Biochemist: Which surface of the target does this binder cover? The target is SufA, a bacterial iron-sulfur cluster assembly protein, and the design is a 67-residue minibinder.

Target: MDMHSGTFNPQDFAWQGLTLTPAAAIHIRELVAKQPGMVGVRLGVKQTGCAGFGYVLDSVSEPDKDDLLFEHDGAKLFVPLQAMPFIDGTEVDFVREGLNQIFKFHNPKAQNECGCGESFGV

Starting design: SDDAAEEEALLRYALRYFERKRARMDRFEREQGGKLSPEERRLFRELMATHYRMAYKVREKLRKLQQ

The predicted pose of the binder on its target:
């Protein structure tokens, strides 16, 4: 069984999609439960002065009709179309670092990360 | 505003990205399309249609931003 023997690999052309770790999904569900009208979170990008691009995570009440939706363990992750070239394949995690609890983004497309920790190049 | 310029830059990048993927798919179809099974051809066409729709949606967002 050789996964690379064929000439056609759908993965070469398809979205990988974004995923949530179980910890991230749990935390998103907790946020949704606490905020009336909230249905999930939206992961976008913005231009920064450090390394070119940064992650933007917002609450979602009224999803944009053109956003992509990735749903894991009852948690909804919306992504704007223009963000996909930068963040397709990202795993969203939620971790404790010392006294803080923060979302982490494991992005296979990220290169030349800024020392500020929230910026990346592609 | 700065937000509009930022959005335009992201949209232009995304348009180039989807257009490049479309060009790769067009080349693959020319070079390898005859070798696809019927099931593979259906999946490939669905992927092509998806990327065409994404490029169209991004182009329309750019047009509206320029109004």

Structural biologist: Its two helices cover SufA's aromatic F8, F13 and W15, a largely hydrophobic patch around V45, L81, P85 and F86, and the acidic D64 and D66. All the structures and binding outcomes here are computed, and none is measured.

Biochemist: Does F18Y+M25W disrupt association with the target?

Structural biologist: Yes, association is predicted to weaken. Y18 keeps the contact with SufA's W15 and adds a hydrogen bond to its L81 backbone, while W25, like the methionine, rests on target F13. These contacts don't explain the setback.

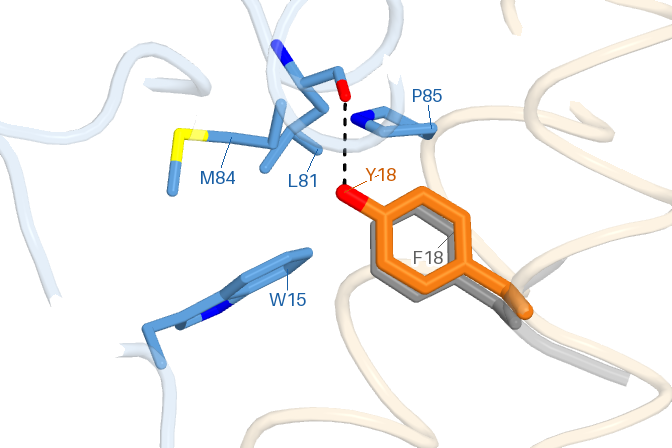
F18Y near target W15 and L81, with the old side chain gray, the new one orange and target residues blue. Only one of the repeated predictions is pictured each time, with dashes for its possible hydrogen bonds; the text follows the consensus of the predictions, so the two can differ.

Biochemist: How would you rate K21S+R24Y?

Structural biologist: Harmful, by the prediction. The short serine loses lysine's contact with target F13. Tyrosine still meets that ring but lacks arginine's hydrogen bond to the target's D12 backbone.

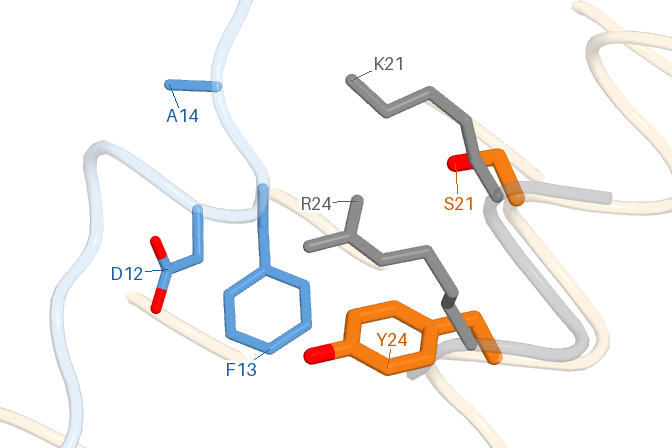
K21S+R24Y beside target D12 and F13.

Biochemist: Does L10M+H51N improve or worsen binding?

Structural biologist: Neither; it is modelled as neutral. M10 stays against target V45, F53 and F86 but leaves Q82. N51 drops histidine's hydrogen bond to the target's F13 backbone, while binder K21 gains one there, perhaps compensating.

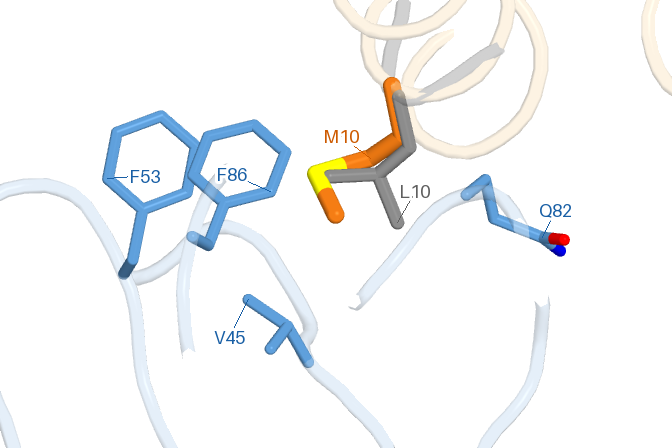
L10M among target V45, F53, Q82 and F86.

Biochemist: Any binding benefit from E40D+F44L?

Structural biologist: Yes, a predicted benefit, and this mutant becomes the working design. Both smaller side chains still touch target F8, though L44 loses phenylalanine's contact with F13. Binder K21 gains a hydrogen bond to the target's F13 backbone, which may contribute.

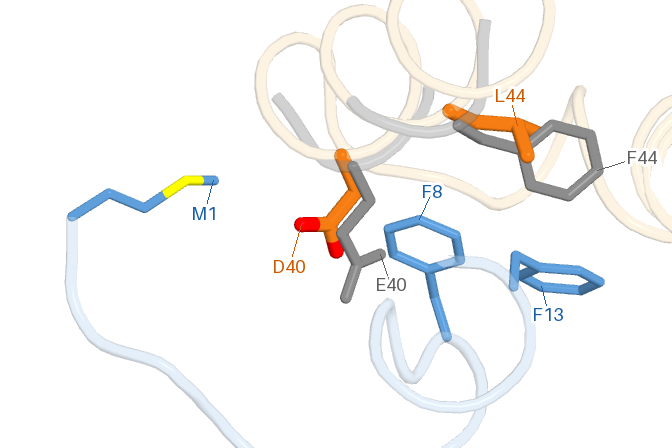
E40D+F44L near target F8 and F13.

Biochemist: Tell me what L10M+H51E does to affinity.

Structural biologist: It raises predicted affinity greatly, and both mutations are kept. Position 51 trades its hydrogen bond with the target's F13 backbone for a hydrogen bond and packing with W15, which binder Y17 now also reaches. M10 retains target V45 and F86 but loses F53 and Q82. A carboxylate suits tryptophan's ring NH, a plausible explanation, though E51's contribution isn't isolated.

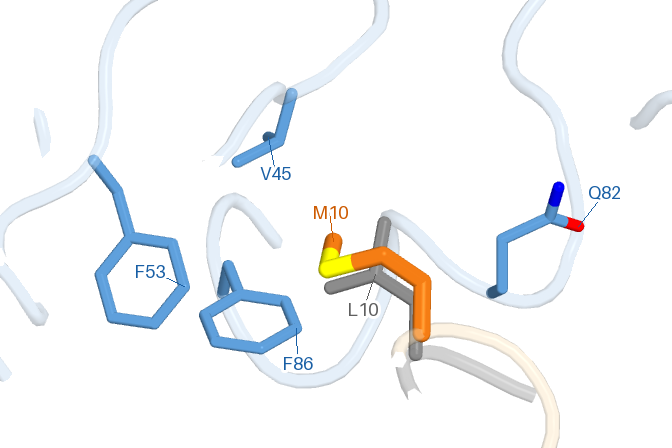
L10M with target V45, F53, Q82 and F86.

Biochemist: After L47I+K57R, does the binder hold on more or less avidly?

Structural biologist: Far less avidly, the model suggests. I47 adds target F13 to leucine's contacts with P10 and A14, and R57 preserves the salt bridge to target D66. However, binder K61 loses its own bridge to D66 and sits near the target's positively charged R42, which may be costly.

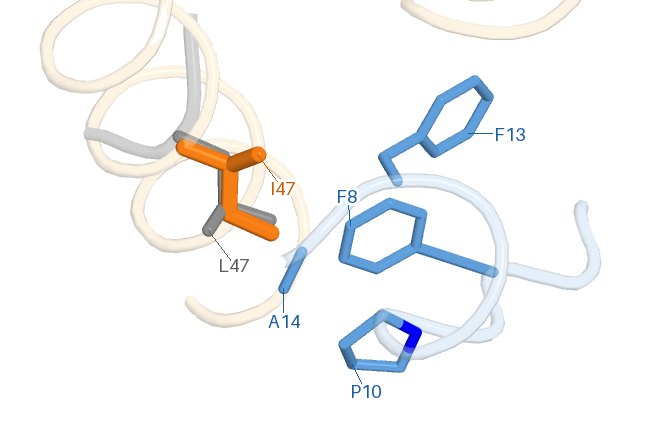
L47I near target P10, F13 and A14.

Biochemist: Does Y13P+K21V disrupt association?

Structural biologist: Yes, severely in the prediction, which yields no reliable bound arrangement. Binder Y13 had rested on target F86, and K21 had bonded to the target's F13 backbone while touching F13 and W15. Proline may distort the first helix, and valine's side chain cannot hydrogen-bond.

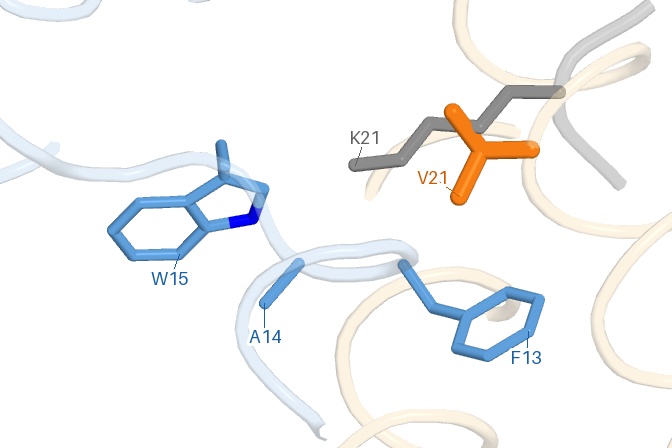
K21V with target F13, A14 and W15.

Biochemist: Rate A14G+K21T for me.

Structural biologist: Very harmful, according to the model, and the binder can't be placed with confidence. Glycine removes the methyl group that met target Q82 and tends to loosen helices. Threonine is probably too short to reproduce lysine's bond to target F13.

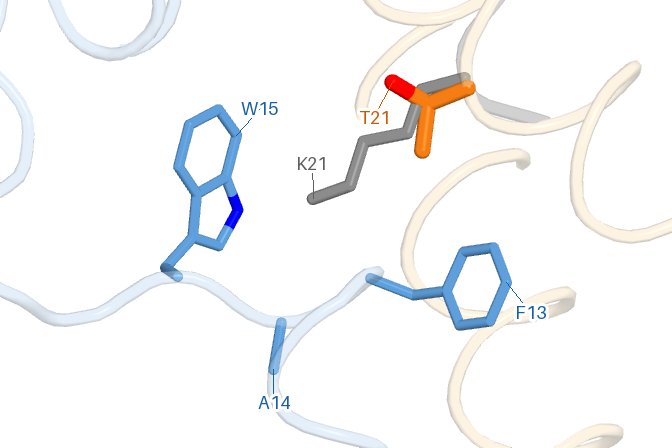
K21T with target F13, A14 and W15.

Biochemist: Can you tell me whether K21F+M54F improves or worsens binding?

Structural biologist: It worsens predicted binding sharply. F21 touches target F13 but gives up the backbone hydrogen bond and the W15 contact. F54 adds target L68 to methionine's W15 and L81, yet binder E51 stops packing against W15. Extra aromatic bulk seems a poor exchange.

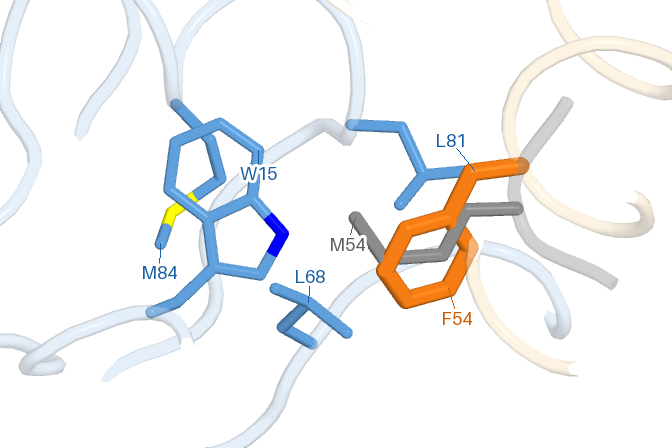
M54F among target W15, L68 and L81.

Biochemist: Is there any benefit from L11Q+K57F?

Structural biologist: None; it's a predicted liability. Q11 meets target Q82 as leucine did. F57 still lies against target D66 and L81 but cannot form lysine's salt bridge, and a nonpolar ring probably suits that acidic edge poorly. Binder E6 also loses its hydrogen bond to the target's Q47 backbone.

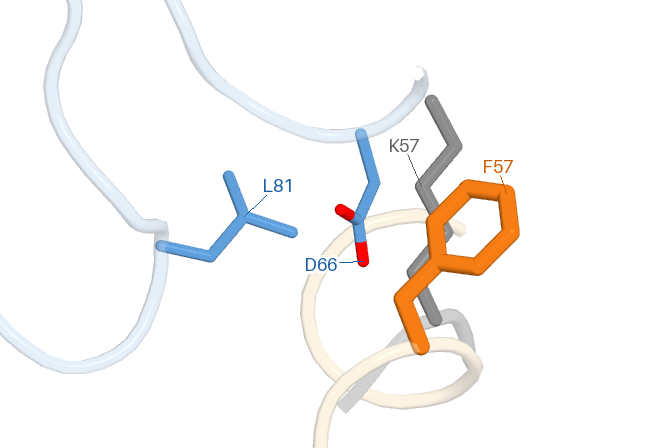
K57F beside target D66 and L81.

Biochemist: What does F28R+L43T do to affinity?

Structural biologist: It raises the computed affinity, so both mutations join the working design. R28 keeps phenylalanine's contacts with target F8 and F13, and arginine's flat, charged tip generally suits aromatic rings. T43 keeps target P10 but releases F8. Binder Q32, K35 and L36 gain contacts with target F8, T7 and P10 respectively, so this end may fit more snugly.

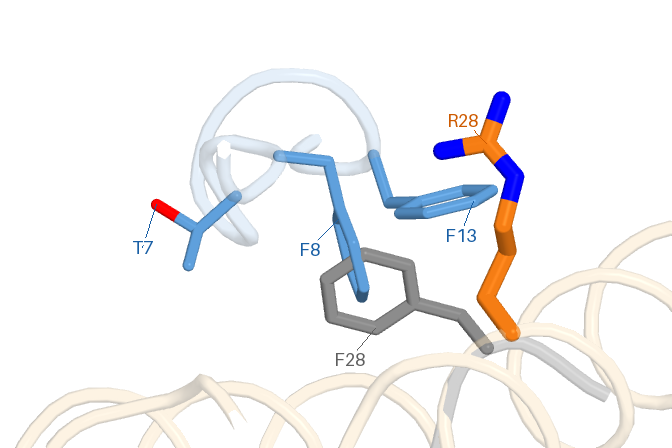
F28R near target T7, F8 and F13.

Biochemist: With Y17H+K21L, is binding more or less avid?

Structural biologist: Much less avid, as modelled. H17 retains target P85 but loses tyrosine's contact with W15. L21 touches target F13 without lysine's backbone hydrogen bond. The contacts just gained by binder Q32, K35 and L36 also disappear.

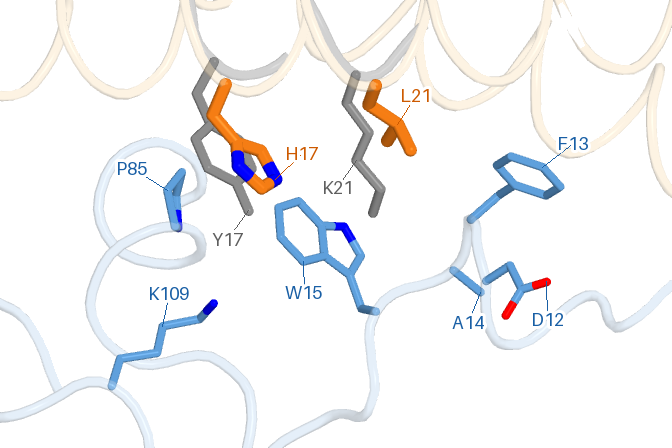
Y17H+K21L near target F13, W15 and P85.

Biochemist: Is association disrupted by E6S+M10I?

Structural biologist: No, it is predicted to be about the same, and the working design stands. Serine preserves glutamate's hydrogen bond to the target's Q47 backbone but leaves K46. Isoleucine picks up that lysine and keeps all of methionine's partners, so little changes overall.

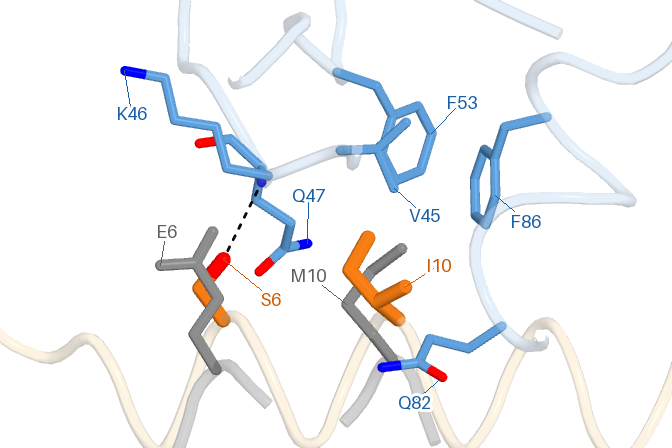
E6S+M10I among target V45, K46, Q47 and F86.

Biochemist: How does Y17H+E19R rate?

Structural biologist: It is expected to be very harmful. Histidine again loses target W15, while neither side chain at binder position 19 makes lasting contact with SufA. Binder E51 also loses its packing on W15, and K61 its salt bridge to target D66, so part of the cost may be indirect.

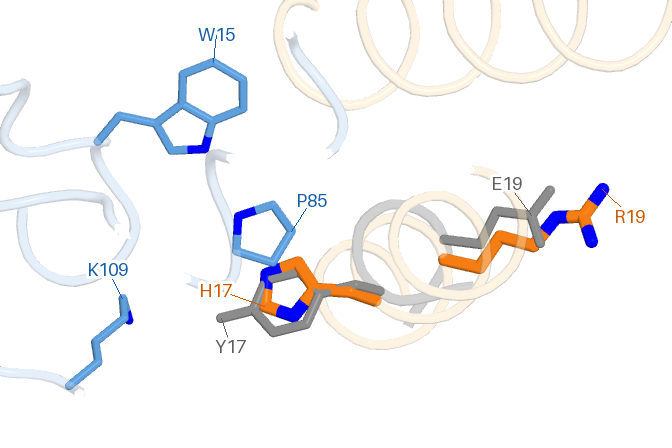
Y17H+E19R with target W15, P85 and K109.

Biochemist: Can you say whether Y17H+Q32E improves or worsens binding to SufA?

Structural biologist: It worsens it, in the prediction. E32 touches target F8 just as glutamine did, while H17 keeps target P85 without W15. That recurring loss casts suspicion on histidine, although it never appears alone.

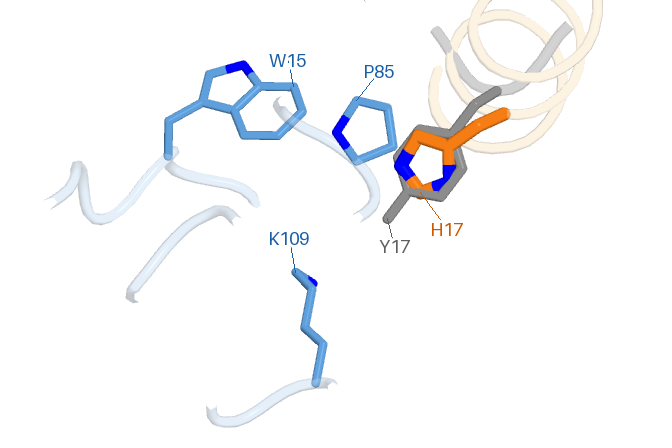
Y17H beside target W15 and P85.

Biochemist: Any gain in binding from K35R+L36M?

Structural biologist: No predicted benefit and no harm, so neither is adopted. R35 only grazes target T7, where lysine packed. M36 just brushes target P10, whereas leucine sat against F8 and P10. These peripheral contacts appear to matter little.

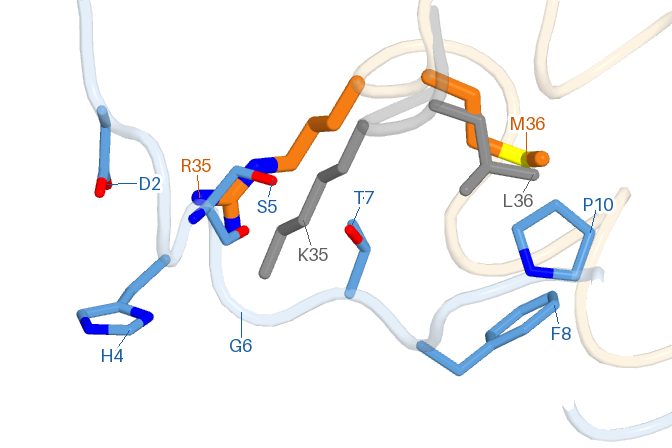
K35R+L36M near target T7, F8 and P10.

Biochemist: Which design comes out best overall?

Structural biologist: The one carrying L10M+F28R+E40D+L43T+F44L+H51E. It is predicted to bind far better than the start, with a confidently modelled interface.

Final design: SDDAAEEEAMLRYALRYFERKRARMDRREREQGGKLSPEDRRTLRELMATEYRMAYKVREKLRKLQQ

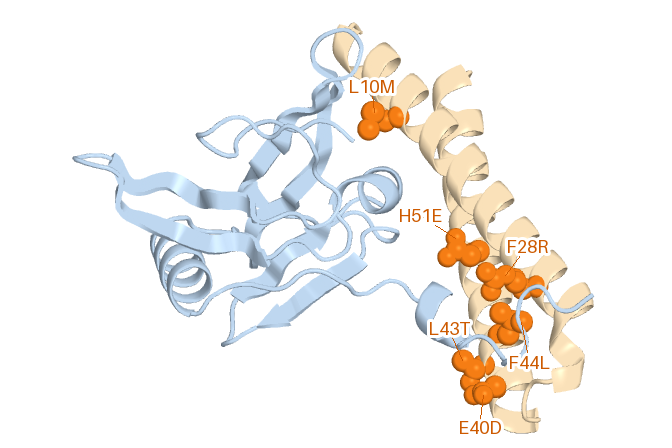
The final complex, with SufA pale blue, the binder pale orange and side chains that differ from the start as orange spheres.

Biochemist: So what does this target want from a binder?

Structural biologist: The predictions favor hydrophobic packing combined with well-placed hydrogen bonds around SufA's F13 and W15. On the binder, that means lysine at 21 to reach the F13 backbone, glutamate at 51 to bond with W15, and tyrosine at 17 to span W15 and P85. The mutations come in pairs, so these individual roles are inferences.

The predictions also favor a nonpolar side chain at binder position 10 against target V45 and F86, and lysines at 57 and 61 facing the acidic patch. Around target F8 and P10, they prefer arginine at binder position 28 with the smaller D40, T43 and L44.

Avoid replacing binder K21 or K57, or putting histidine at 17, since every such mutant is predicted to fare worse. Proline or glycine within the first helix also looks risky, and an added contact alone is no assurance of better predicted binding.